# Nanobody designs against a DUF721 domain-containing protein

The target was a DUF721 domain-containing protein from an Acidobacteriota bacterium.

Target sequence: MKSVGSVLSQFLDRIASDEEIALIFLSELWPQIVGKDLASKSRPLALRDKRLLLTVPSEIWAKELTQLREMLVHAVNKHWDLSLIEKIDFEVRT

Starting nanobody (both chains numbered sequentially): QVQLVESGGGLVQPGRSLRLSCAASGYGSSFDVVAWYRQAPGKQRELVASILGSGTTYYADSVKGRFTISRDNGKNTVYLQMNSLKPEDTAVYYCNVFPNLYWGQGTQVTVSS

Folding the sequences together gives this model.
């Protein structure tokens, strides 16, 4: 039987090594990572080469969140205790 | 629309502390993501500290370990506790709620002998 620690370690290894899986969990847990209000206006769209693409509702949002880019990277990586992303880009939708 | 009022600034000697307050009011507004900025004369406005709705905090390297951002439970108020103040911390301090485009008057902090 596997311990809880061994199962958790294998789970984190999958997230660290598979960006499609990481994106799924980032999307599902987005409100817990950034808070419900920011999560209601933004959504993880893609993750490639540690670059996270977020949708935002307007250019004003993109401009303002660019000033917080380092904070958002910190929040994502802290949530997993991993270096999951290094950069965030924004795409305006609707 | 959120209306933001900063307070708590003043003139203090190096090594002393100040606590800034950011009070938000606004009909139906969310107070989820809050950031403190500062602007010294002749310089660009810079991010000092921020707090997400999740409670995660972030600090600029120049203030890490000295400043603490916190949120008052049940009120639309965010604080910036500034300890071990240095002359380099002299600036007008502003709070902002994203994506609020309106800035308040700010509160002046002056650290001088």
């Amino acid at each position: 039987m596997k311990s809880v620690g061994s199962v958790l370690s294998q789970f984190l290894d999958r997230i660290a090594s598979d960006e499609e899986i990481a994106l799924i969990f980032l999307s599902e847990l987005w409100p817990q990572i950034v808070g419900k209000d920011l999560a209601s206006k933004s959504r993880p769209l893609a993750l490639r080469d540690k670059r996270l693409l977020l949708t935002v509702p307007s250019e004003i949002w993109a401009k303002e969140l660019t000033q917080l880019r380092e904070m958002l990277v910190h929040a994502v990586n802290k949530h997993w205790d991993l270096s999951l992303i290094e950069k965030i880009d924004f795409e305006v939708r609707t | 629309q959120v209306q933001l009022v900063e307070s708590g600034g003043g003139l203090v000697q190096p090594g002393r502390s100040l606590r800034l307050s950011c009070a938000a009011s606004g009909y139906g507004s969310s107070f989820d993501v809050v950031a403190w900025y500062r602007q010294a004369p002749g310089k660009q406005r810079e991010l000092v500290a921020s707090i997400l709705g999740s409670g995660t905090t972030y600090y600029a390297d120049s203030v890490k370990g000295r400043f603490t951002i916190s949120r008052d439970n049940g009120k639309n108020t965010v604080y910036l506790q500034m300890n071990s103040l240095k002359p380099e911390d002299t600036a007008v301090y502003y709070c902002n709620v994203f994506p609020n485009l309106y800035w308040g008057q700010g509160t002046q902090v002056t650290v001088s002998s």

All structures and binding effects below, however plausible, were computed rather than measured.

## Design 1

When binder Ser54 was changed to Arg and Phe98 to Ile, predicted binding weakened sharply. In the template, initially the starting nanobody, Ser54 hydrogen-bonded to the backbone of target Ile33, and Phe98 lay against target Glu64 and Leu68. The variant could not be placed reliably, and either change may have been responsible.

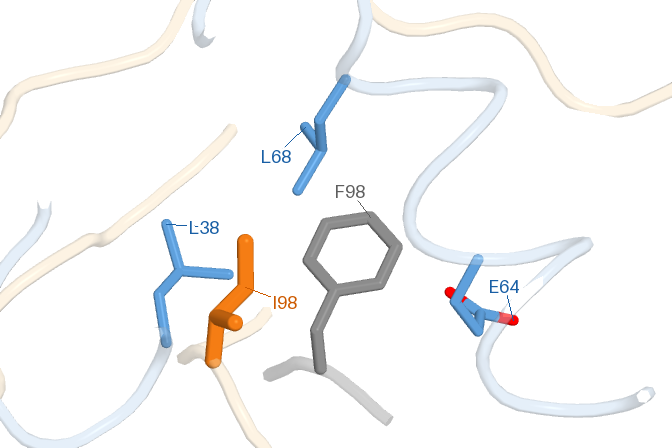
Phe98 to Ile near target Leu38, Glu64 and Leu68, with the old side chain gray, the new one orange and target residues blue. The close-ups each come from a single predicted structure, whose polar contacts are dashed; the discussion ignores those that don't recur across predictions.

## Design 2

With Leu52 changed to Phe and Ser54 to Asn, both in CDR2, the binder's modelled engagement was severely impaired. Leu52 had rested against target Val34 and Met71. No dependable complex emerged. A rigid ring may have crowded that spot, although the two changes were not separated.

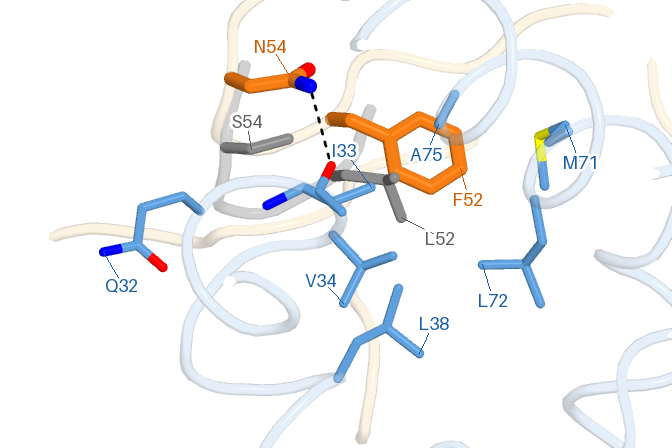
Leu52 to Phe and Ser54 to Asn near target Ile33, Val34 and Met71.

## Design 3

Ser54 to Met alone rendered the binder far less sticky in the prediction, leaving its position uncertain. Methionine has no side-chain donor to replace serine's hydrogen bond to the target Ile33 backbone, which suggested that this site needed a compact polar group.

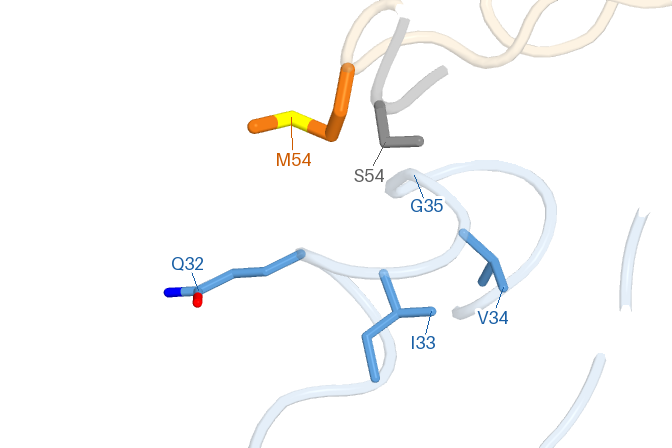
Ser54 to Met near target Gln32, Ile33, Val34 and Gly35.

## Design 4

After Asp32 to Tyr and Ser54 to Asp, the binder showed a large loss in predicted affinity. Asp32, in CDR1, had hydrogen-bonded to the backbone of target Asp37 and Leu38, despite the like charge of Asp37. The variant found no convincing fit. Tyrosine may have disrupted those bonds, and a charged Asp54 could not donate to a backbone carbonyl.

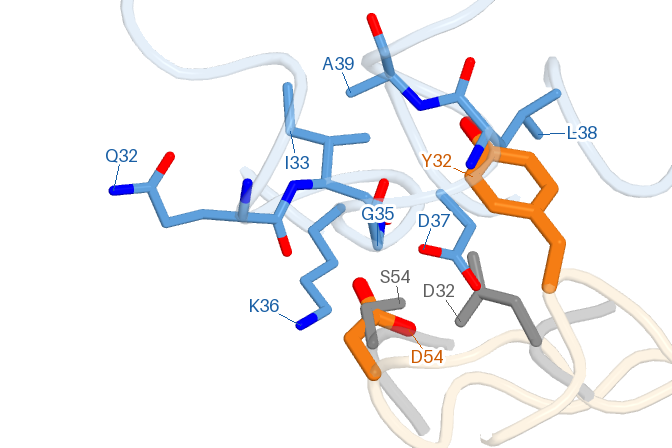
Asp32 to Tyr and Ser54 to Asp, overlaid on the template's pose, near target Ile33, Asp37 and Leu38.

## Design 5

For the Pro99 to Tyr variant, expected binding was much weaker than the template's. This CDR3 proline had sat against target Trp61, and without it the docking became unreliable. Tyrosine may have been too large, or the loop may have depended on proline's rigidity.

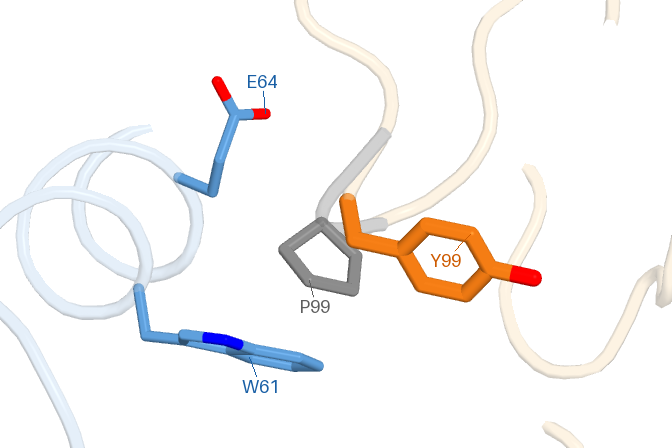
Pro99 to Tyr near target Trp61 and Glu64.

## Design 6

When Ser54 to Asn and Thr57 to Ile were applied, predicted binding strengthened. Asn54 hydrogen-bonded to the backbone of both target Gln32 and Ile33, where serine had bonded only to Ile33. Thr57 had merely grazed target His74, whereas Ile57 formed a hydrogen bond to it through its own backbone. Binder Phe98 also traded contact with target Glu64 for Asp37.

The gain could not be assigned to one change, but it made Phe52 the likelier liability in Design 2. This design became the template.

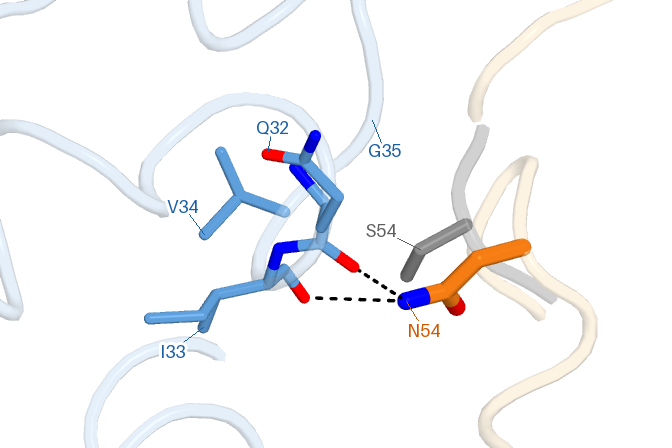
Ser54 to Asn near target Gln32, Ile33, Val34 and Gly35.

## Design 7

Once the binder took on Val34 to Met and Leu52 to Ile, its modelled engagement was enhanced. Binder position 34 made no lasting target contact before or after, and Ile52 touched target Val34 and Met71 as leucine had. Elsewhere, binder Pro99 reached target Lys41, while binder Asp32 lost a hydrogen bond to the target Asp37 backbone. These contacts did not clearly explain the gain. Both changes entered the template.

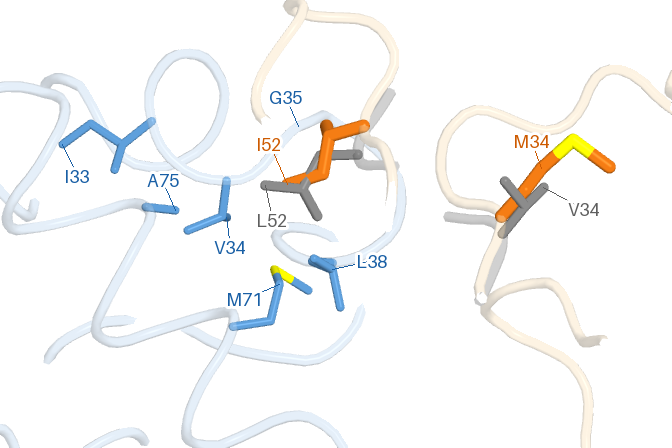
Binder Val34 to Met and Leu52 to Ile near target Val34, Leu38 and Met71.

## Design 8

Thr56 to Gln with Tyr58 to Met made the binder far less sticky in the prediction. In CDR2, Thr56 had touched target Ala75, while Tyr58 had hydrogen-bonded to target Glu70 and lain across Met71 and His74. No trustworthy arrangement remained, plausibly because methionine lacked both ring and hydroxyl, though Gln56 may have contributed.

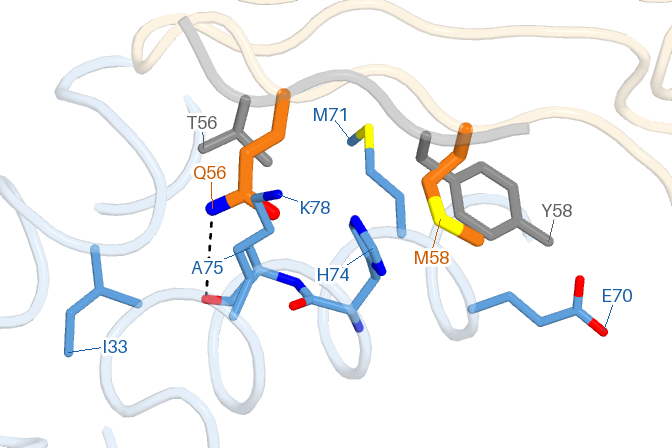
Thr56 to Gln and Tyr58 to Met near target Glu70, Met71, His74 and Ala75.

## Design 9

After Ser50 to Tyr and Tyr58 to Leu, predicted affinity fell far below the template's, and the complex was poorly defined. Ser50 had only brushed target Met71, but a tyrosine may not have fitted there. Leu58 again removed the aromatic ring and the hydroxyl that bonded to target Glu70.

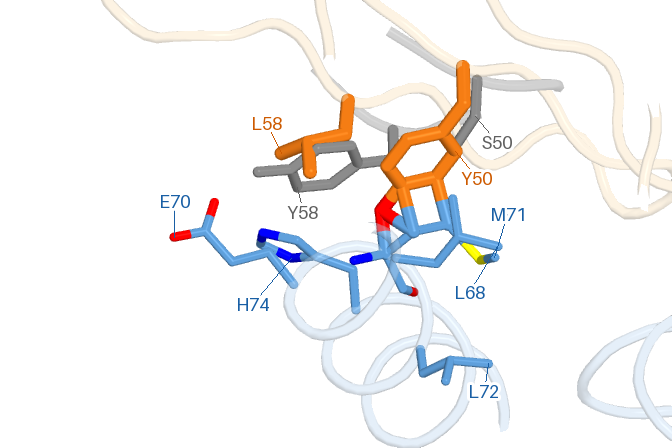
Ser50 to Tyr and Tyr58 to Leu near target Glu70, Met71 and His74.

## Design 10

For the variant with Val33 to Glu and Leu101 to Lys, expected binding was much weaker. Val33 in CDR1 had contacted target Leu38, and Leu101 in CDR3 had covered target Ile60, Trp61 and Glu64. The binder had no clear placement, probably because burying charges against these largely nonpolar patches was costly.

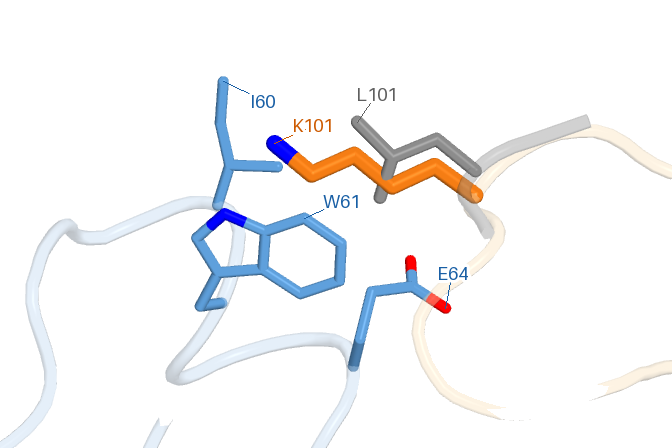
Leu101 to Lys, overlaid on the template's pose, near target Ile60, Trp61 and Glu64.

## Design 11

When Phe98 alone was changed to Asp, predicted binding weakened drastically and no credible complex formed. The ring had nestled among target Leu38, Trp61, Leu65 and Leu68, with Asp37 and Lys41 alongside. A small carboxylate presumably could not fill this hydrophobic site and may have been repelled by Asp37.

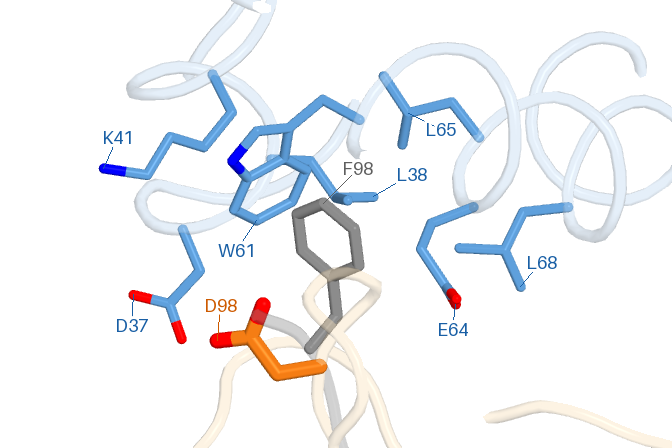
Phe98 to Asp near target Asp37, Leu38, Lys41, Trp61, Leu65 and Leu68.

## Design 12

With Met34 to Pro and Asn54 to Gly, the binder's modelled engagement was heavily impaired. Gly54 only skimmed target Gln32 and Gly35, and asparagine's hydrogen bonds to the target backbone disappeared. Pro34 stayed clear of the target, like methionine, but may have distorted the neighboring CDR1, where Asp32 lost its main-chain hydrogen bond to target Asp37.

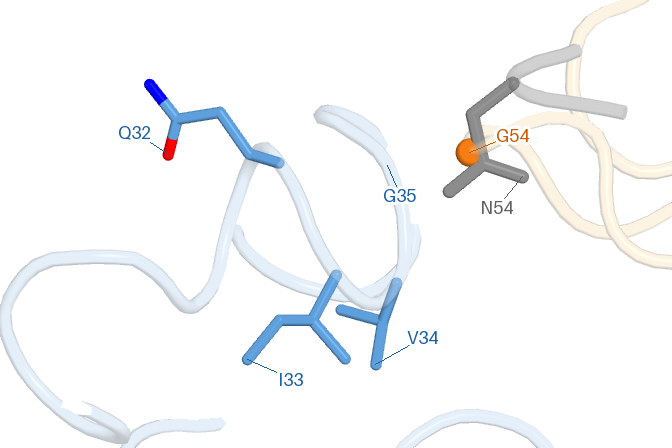
Asn54 to Gly near target Gln32, Ile33, Val34 and Gly35.

## Design 13

Tyr58 to Phe with Phe98 to Thr left the binder less sticky in the prediction. Phe58 kept its contacts with target Glu70, Met71 and His74 but lost the hydrogen bond to Glu70. Thr98 reached only target Trp61, giving up the rest of the hydrophobic site. Either loss could have explained the decline.

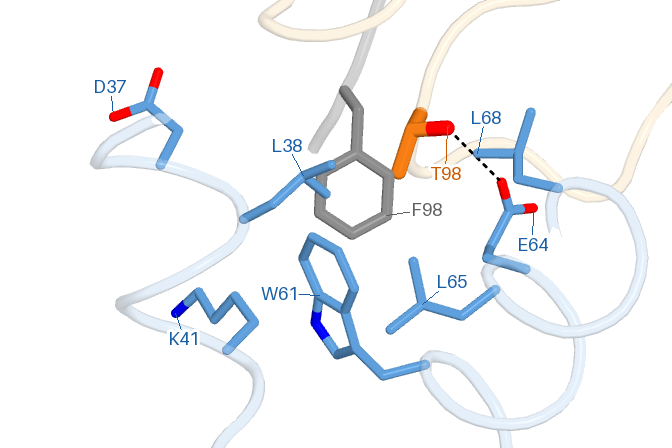
Phe98 to Thr near target Leu38, Trp61, Leu65 and Leu68.

## Design 14

After Gly53 to Ser, the binder showed rough parity with the template in predicted affinity. Neither residue at this CDR2 position contacted the target consistently. Binder Asp32 gained contact with target Gly35 and a hydrogen bond to the Lys36 backbone, without evident benefit. The template kept glycine.

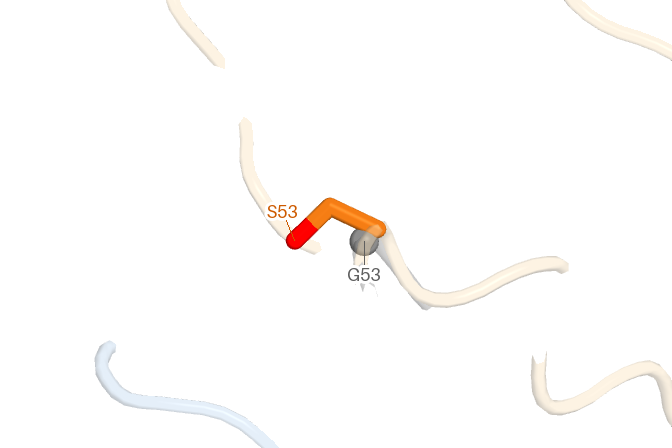
Gly53 to Ser, with no target residue close enough to be drawn.

## Design 15

For the variant with Ile52 to Leu and Leu101 to Asn, expected binding was far weaker, with no well-defined complex. Leucine at 52 had already been accommodated against target Val34 and Met71 in earlier templates. The likelier cause was therefore polar Asn101 replacing the hydrophobic contact with target Ile60 and Trp61.

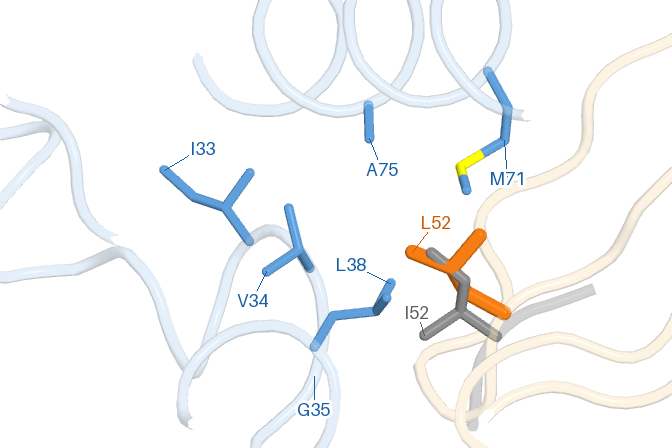
Ile52 to Leu near target Val34, Leu38 and Met71.

## Design 16

When Val33 to Phe was applied, predicted binding strengthened. Valine had touched only target Leu38, whereas phenylalanine also reached Leu68 and Met71, and its backbone hydrogen-bonded to target Asp37. Binder Ile52 lost contact with Met71 and Phe98 with Leu68, so the new ring appeared to take over the space between them and fill it more fully. The change was retained.

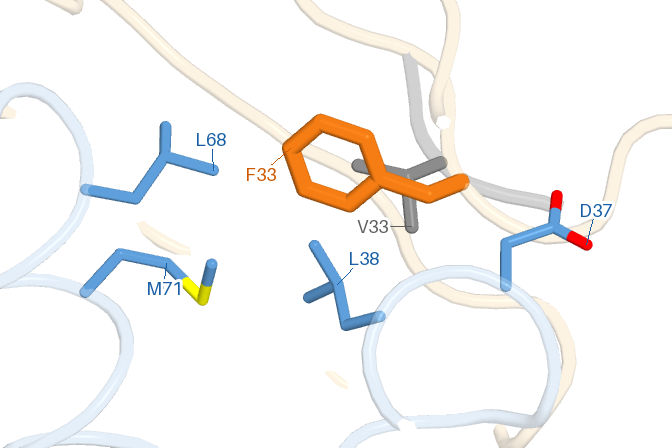
Val33 to Phe near target Asp37, Leu38, Leu68 and Met71.

## Final design and target preferences

Design 16 was the best overall, with a confidently modelled interface and predicted binding far stronger than the starting nanobody's. It carried Val33 to Phe, Val34 to Met, Leu52 to Ile, Ser54 to Asn and Thr57 to Ile.

Final sequence: QVQLVESGGGLVQPGRSLRLSCAASGYGSSFDFMAWYRQAPGKQRELVASIIGNGTIYYADSVKGRFTISRDNGKNTVYLQMNSLKPEDTAVYYCNVFPNLYWGQGTQVTVSS

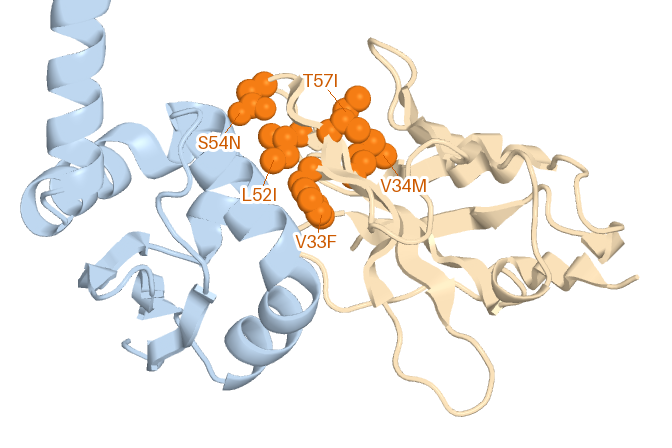
The final complex, with the target pale blue, the binder pale orange and side chains that differ from the start as orange spheres.

The predictions favored hydrophobic coverage of the target's helices. Binder Phe33 and Phe98 supplied aromatic rings against target Leu38, Trp61, Leu65, Leu68 and Met71. Binder Pro99 and Leu101 extended this coverage around target Trp61, and an aliphatic residue at 52 suited target Val34.

Around this core, the predictions favored specific hydrogen bonds: a short, neutral donor such as binder Asn54 for the backbone of target Gln32 and Ile33, Tyr58 for target Glu70, and the binder's main chain at 33 and 57 for target Asp37 and His74.

They disfavored a charge at binder position 98 and tyrosine at 99 or methionine at 54. Paired changes, which were less conclusive, also argued against charged or polar residues at 33 and 101, smaller residues at 98, rings at 50 and 52, a charge or glycine at 54, and replacing Tyr58.